Nanobody substitutions against an acylphosphatase

The target is acylphosphatase from Pyrobaculum aerophilum: MEMARAHVFIRGKVQGVFFRQSMKEVAMRNGVKGWVRNRSDGKTVEAVLEGPRDAVMKVLEWARIGPPGARVEDIEVQWEEYKGEFKDFKILPTV

Starting nanobody, numbered sequentially along the chain: QVQLVESGGGLVQAGGSLRLSCAASGFTSDRYFNRWYRQAPGKEREWVAAIYIPDGFIYYADSVKGRFTISRDNAKNTVYLQMNSLKPEDTAVYYCNVRYLIDFFGVEDYWGQGTQVTVSA

Predicted structure:
Amino acid sequence: MEMARAHVFIRGKVQGVFFRQSMKEVAMRNGVKGWVRNRSDGKTVEAVLEGPRDAVMKVLEWARIGPPGARVEDIEVQWEEYKGEFKDFKILPTV
Amino acid sequence: QVQLVESGGGLVQAGGSLRLSCAASGFTSDRYFNRWYRQAPGKEREWVAAIYIPDGFIYYADSVKGRFTISRDNAKNTVYLQMNSLKPEDTAVYYCNVRYLIDFFGVEDYWGQGTQVTVSA
Repeated sequence: MEMARAHVFIRGKVQGVFFRQSMKEVAMRNGVKGWVRNRSDGKTVEAVLEGPRDAVMKVLEWARIGPPGARVEDIEVQWEEYKGEFKDFKILPTV
Repeated sequence: QVQLVESGGGLVQAGGSLRLSCAASGFTSDRYFNRWYRQAPGKEREWVAAIYIPDGFIYYADSVKGRFTISRDNAKNTVYLQMNSLKPEDTAVYYCNVRYLIDFFGVEDYWGQGTQVTVSA
């Protein structure tokens, strides 16, 4: 089982559309840990996803479209070395 | 070759129920959103409910929560919208939509022709 870590920036009409709450549900269903937060620019959702590579990919595929109210215009994925540092998936404060 | 066929619209009194169906075929993705939208005269099209297939994540607009239920018949590739406790403000053309990735960078959107729902006072 290959483990992966992705640092993700999702841009578009992605705030105020339940993106963070929906991503938490999708991540938890797939056994993916990490966090998600809004950025203060009004247009970016940022996340770190850790878990089995296939599971992280499923979360990313969902996130490319987003929940029904969202319009994702761009998604940037930065693959990083797996650290195993998370025990759950959290919504963090806006930064 | 993507085909979306809606059915089940009609005229109903306030407080009544209708069940809409959307049969979808002809697209190649095995992971997709199947969504219901509606458009009332003079208003913008708005999303109502969605299901993410095959995972089964379900979404409702606040205006319909507790009254509408989206479900899927896997054997028929058909998604349903059960609409209960209908109100005159639910009057609209209801559209079925399928949205999926062609690849990580490309997204496809397909729309049915719509089915009219009219809720009389």

Nothing here was assayed; all structures and effects on binding are a model's predictions.

1. What does R99W/F105Q do in CDR3, where R99 rests on target I65 and F105 has a backbone hydrogen bond with target R64? Prediction: a large loss against the starting design. The model cannot place the variant reliably, so no new contacts can be read. Tryptophan may be too bulky here, though either substitution could be responsible.

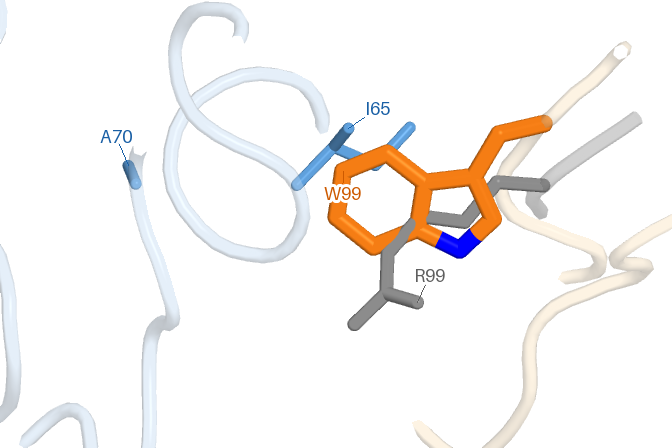
R99W near target I65 and A70, with the old side chain gray, the new one orange and target residues blue. Here and below, any dashes link polar atoms that lie close in one sampled model; a bond that most other predictions lack is treated as absent in the text.

2. How does F33E/F104I fare? F33 in CDR1 covers target W62, I65 and G66, while F104 in CDR3 touches target L60, I75 and V77 and has a backbone hydrogen bond with R64. Prediction: the loss is large. E33 keeps only I65; I104 retains the hydrogen bond and L60 but trades I75 and V77 for E61. Putting a charge on a largely nonpolar patch is a plausible cause.

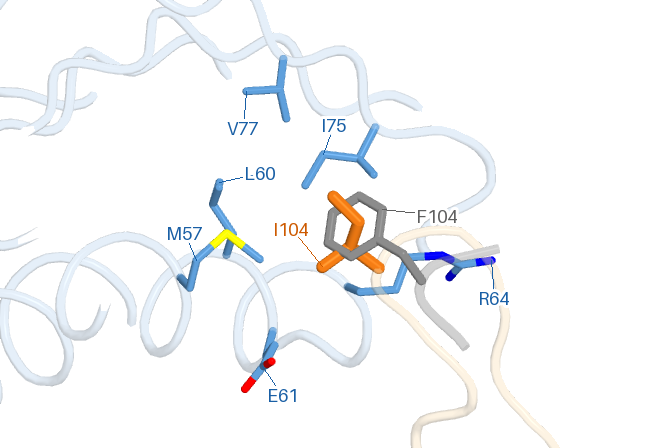
F104I with target L60, E61, R64, I75 and V77.

3. What follows from A50E/L101H, when A50 in CDR2 meets target P68 and L101 in CDR3 lies against target E61, R64 and I65? Prediction: a large loss, with no dependable binding position. Both substitutions make nonpolar contacts polar, and glutamate may not fit where alanine did.

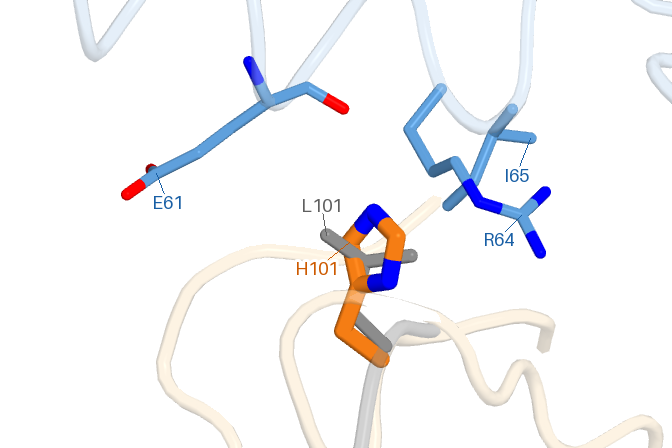
L101H overlaid on the earlier pose, beside target E61, R64 and I65.

4. What about F33Y/Y59G/F105I? Alongside F33 on target W62 and F105 at target R64, this changes Y59 in CDR2, which hydrogen-bonds to target W62 and touches P67 and P68. Prediction: another large loss, leaving the complex uncertain. Glycine can supply neither tyrosine's ring nor its hydroxyl, although the other substitutions may contribute.

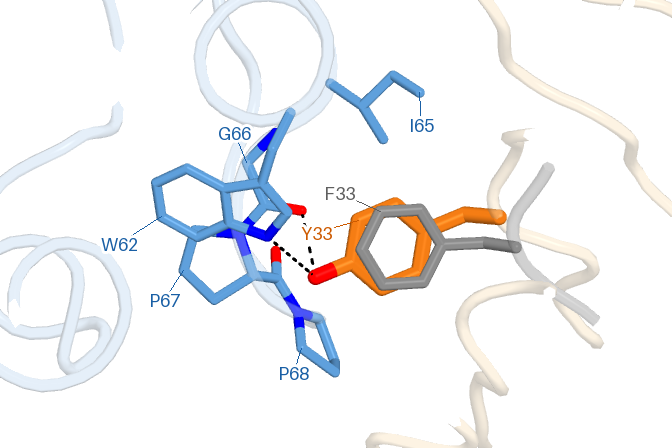
F33Y with target W62, I65, G66, P67 and P68.

5. How does CDR2 respond to F57I/Y59W, given that F57 touches target E25, V26 and R29, and Y59 bonds to target W62? Prediction: a loss. I57 keeps the same neighbors, and W59 still meets the prolines but hydrogen-bonds to target S22 instead. Binder D55 gains a bond to target N30, while framework W47 loses target G69. The new bonds may not make up for the one to W62.

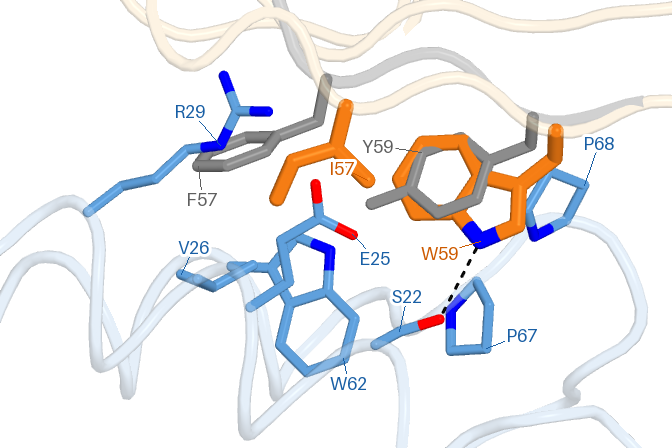
F57I/Y59W among target S22, E25, V26, R29, W62, P67 and P68.

6. What is the effect of F104Y/V107M in CDR3, where F104 reaches target L60, I75 and V77, and V107 only grazes target R64? Prediction: a large loss, and no trustworthy placement. The added hydroxyl may sit poorly among nonpolar residues, but its effect cannot be separated from methionine's.

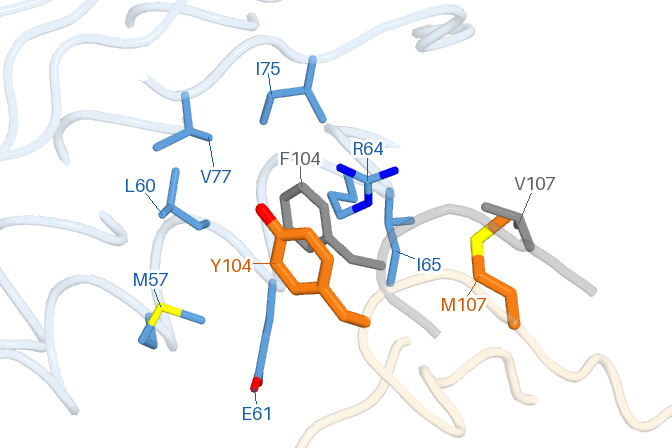
F104Y/V107M near target L60, R64, I65, I75 and V77.

7. Where does F33R/Y59L lead, replacing two binder rings that contact target W62? Prediction: to a large loss, with the binding geometry unresolved. Arginine brings charge to a nonpolar patch, and leucine cannot make tyrosine's hydrogen bond; either could matter.

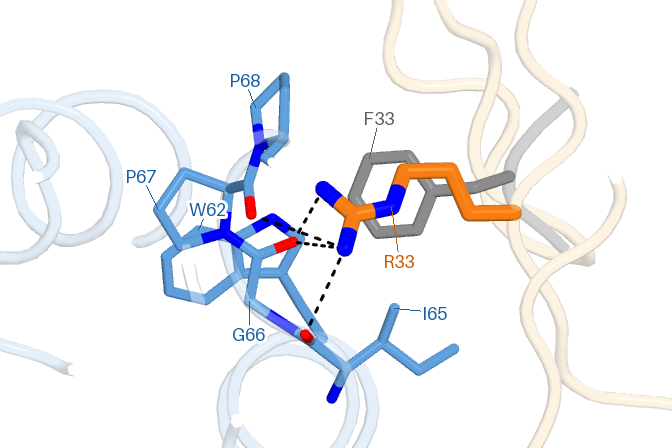
F33R beside target W62, I65 and G66.

8. What happens with F33H/Y52V/F104V? F33 and CDR2's Y52 both lean on target W62, and F104 extends to target I75 and V77. Prediction: a large loss results, and the model finds no convincing arrangement. All three side chains shrink, which probably leaves nonpolar surface less well covered.

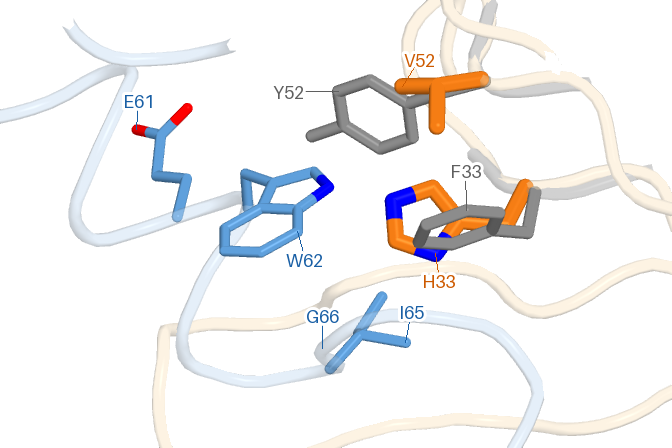
F33H/Y52V overlaid on the earlier pose, with target E61, W62, I65 and G66.

9. And Y52H/Y59G/R99F, which replaces the binder's tyrosines at target W62 and its arginine at target I65? Prediction: again a large loss without a reliable complex. Weaker contact around W62 is a reasonable guess. The starting design remains the working design.

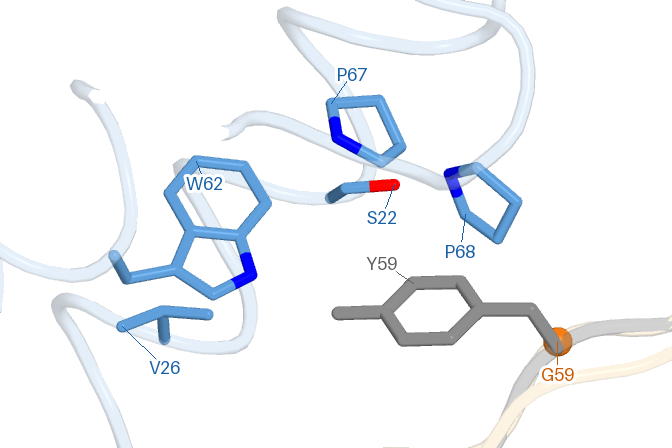
Y59G overlaid on the earlier pose, near target W62, P67 and P68.

10. What comes of G56D/D103S, when neither G56 in CDR2 nor D103 in CDR3 touches the target consistently? Prediction: a gain, and this becomes the working design. Neither new residue makes steady contact either, so contacts do not explain the result.

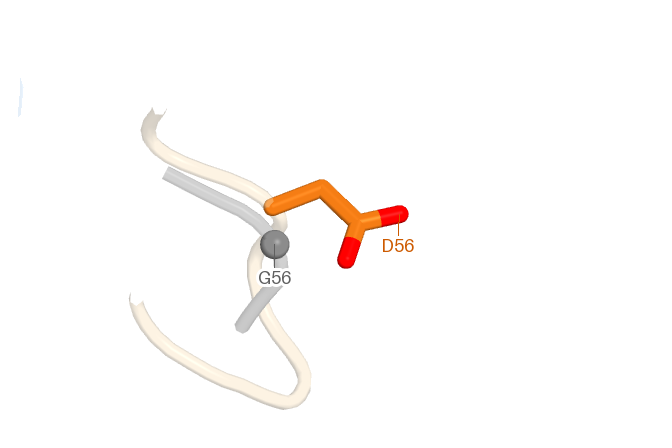
G56D, with no target residue close enough to draw.

11. How does the working design take F33V/Y59F/Y100R? F33 covers target W62 and I65, Y59 bonds to W62, and Y100 in CDR3 just brushes I65. Prediction: it suffers a large loss and cannot be placed with confidence. Losing the ring at binder position 33 or the hydroxyl at 59 could account for this, as could the added charge.

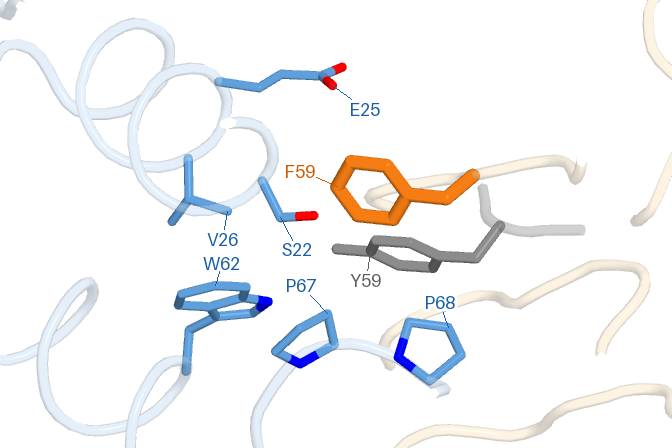
Y59F with target S22, V26, W62, P67 and P68.

12. What does D55M/F57I do in CDR2, where D55 has a backbone hydrogen bond with target R29, and F57 touches target E25, V26 and R29? Prediction: a gain, and both substitutions enter the working design. M55 keeps the bond and adds contact with target V26 and K58, while I57 touches only R29. Elsewhere, binder R31 no longer sits close to the similarly charged K58, and binder V107 settles against target R64 and I65 as L101 leaves I65. Methionine's nonpolar reach and reduced repulsion may both help.

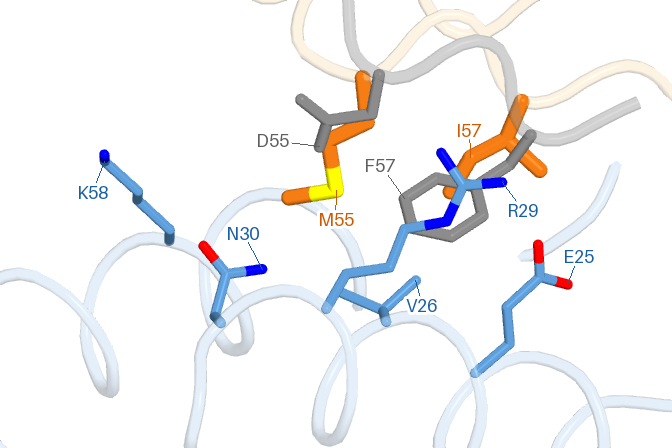
D55M/F57I among target E25, V26, R29, N30 and K58.

13. What about R31K/F104L/F105R? R31 in CDR1 forms a salt bridge with target E61, F104 touches target L60, I75 and V77, and F105 now only skims target R64. Prediction: a gain, carried forward whole into the working design. K31 keeps the salt bridge, L104 lies against L60 and E61 with its backbone bond to R64 intact, and R105 stays peripheral. Binder V107 loses target I65. These contacts offer no clear explanation, but they suggest that reaching I75 and V77 is optional.

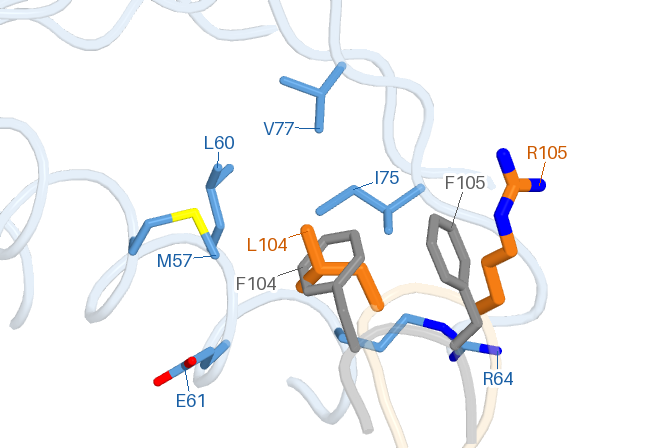
F104L/F105R with target L60, E61, R64, I75 and V77.

14. How does Y59L/L101H/V107W fare, given Y59's bond to target W62, L101's contact with target E61 and R64, and V107's with R64? Prediction: the loss is large and the placement uncertain. The missing hydrogen bond, a polar histidine or crowding by tryptophan could each be the cause.

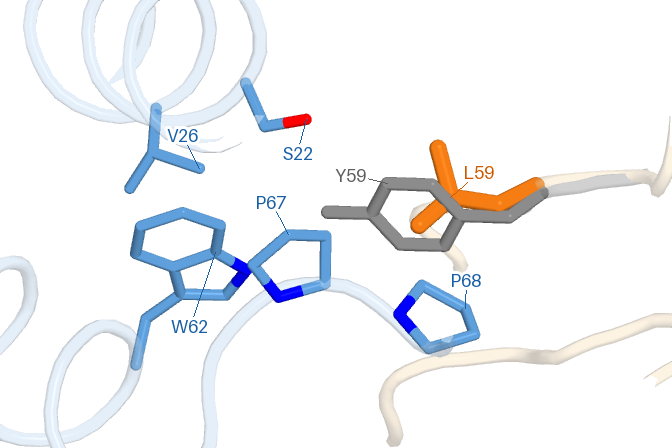
Y59L overlaid on the earlier pose, beside target W62, P67 and P68.

15. What follows from I57L/G106S, when I57 rests against target R29 and G106 in CDR3 lightly touches target R64? Prediction: essentially no change, so the working design stands. Both contacts persist, suggesting that these positions tolerate modest substitutions.

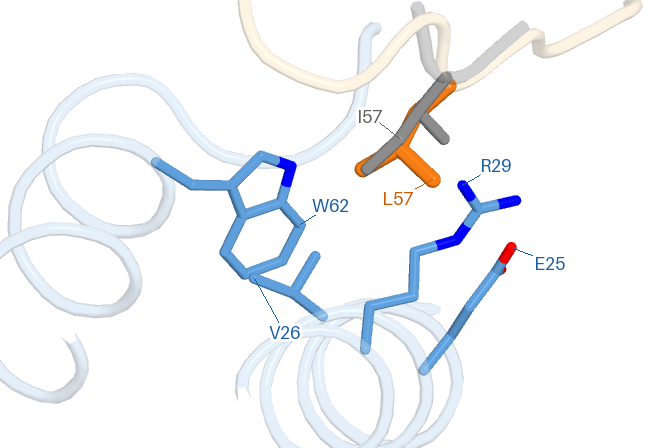
I57L near target E25, V26, R29 and W62.

16. What does Y59F/L101E do, with Y59 bonded to target W62 and L101 lying along target E61 and R64? Prediction: a large loss, with no dependable complex. Phenylalanine keeps the ring but lacks the bonding hydroxyl, and glutamate may be repelled by E61. Neither substitution is tested alone.

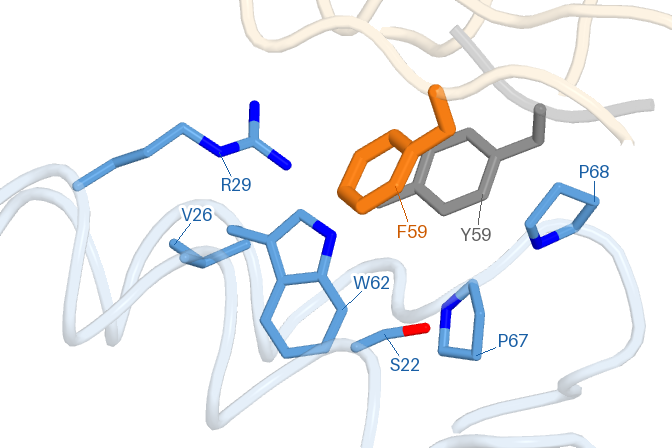
Y59F with target S22, V26, W62, P67 and P68.

The best overall is design 13, a large predicted gain over the start, with a confidently modelled interface. It carries R31K/D55M/G56D/F57I/D103S/F104L/F105R: QVQLVESGGGLVQAGGSLRLSCAASGFTSDKYFNRWYRQAPGKEREWVAAIYIPMDIIYYADSVKGRFTISRDNAKNTVYLQMNSLKPEDTAVYYCNVRYLISLRGVEDYWGQGTQVTVSA

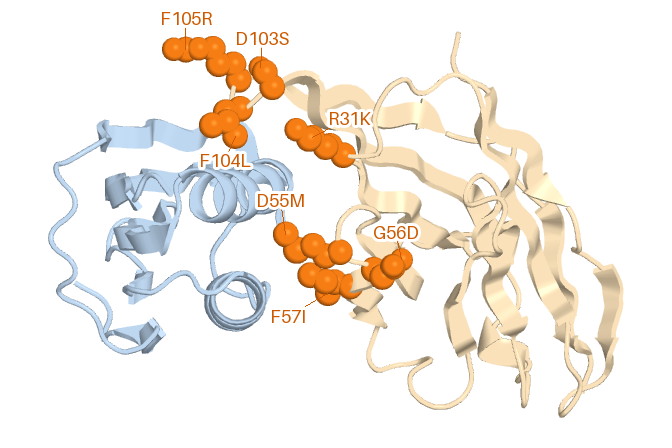
The final complex, with the target pale blue, the binder pale orange and side chains that differ from the start as orange spheres.

The predictions favor a binder that covers target W62, I65 and P68, using F33, Y52 and Y59 around W62, and framework W47 and small A50 against P68. Y59 supplies both a ring and a hydrogen bond. Every design replacing F33 or Y59 shows a predicted loss, although always alongside other substitutions.

Around that core, the predictions favor a positive binder residue at 31 for target E61, methionine at 55 for target V26 and K58, and isoleucine or leucine at 57 for target R29. In CDR3, they favor keeping R99 against target I65, with aliphatic L101, L104 and V107 along the target's L60, E61 and R64. Backbone hydrogen bonds to target R29 and R64 persist in the best design. They argue against charge at binder positions 33 and 50, polar residues at 101, and giving up the hydrogen bond from Y59 to target W62.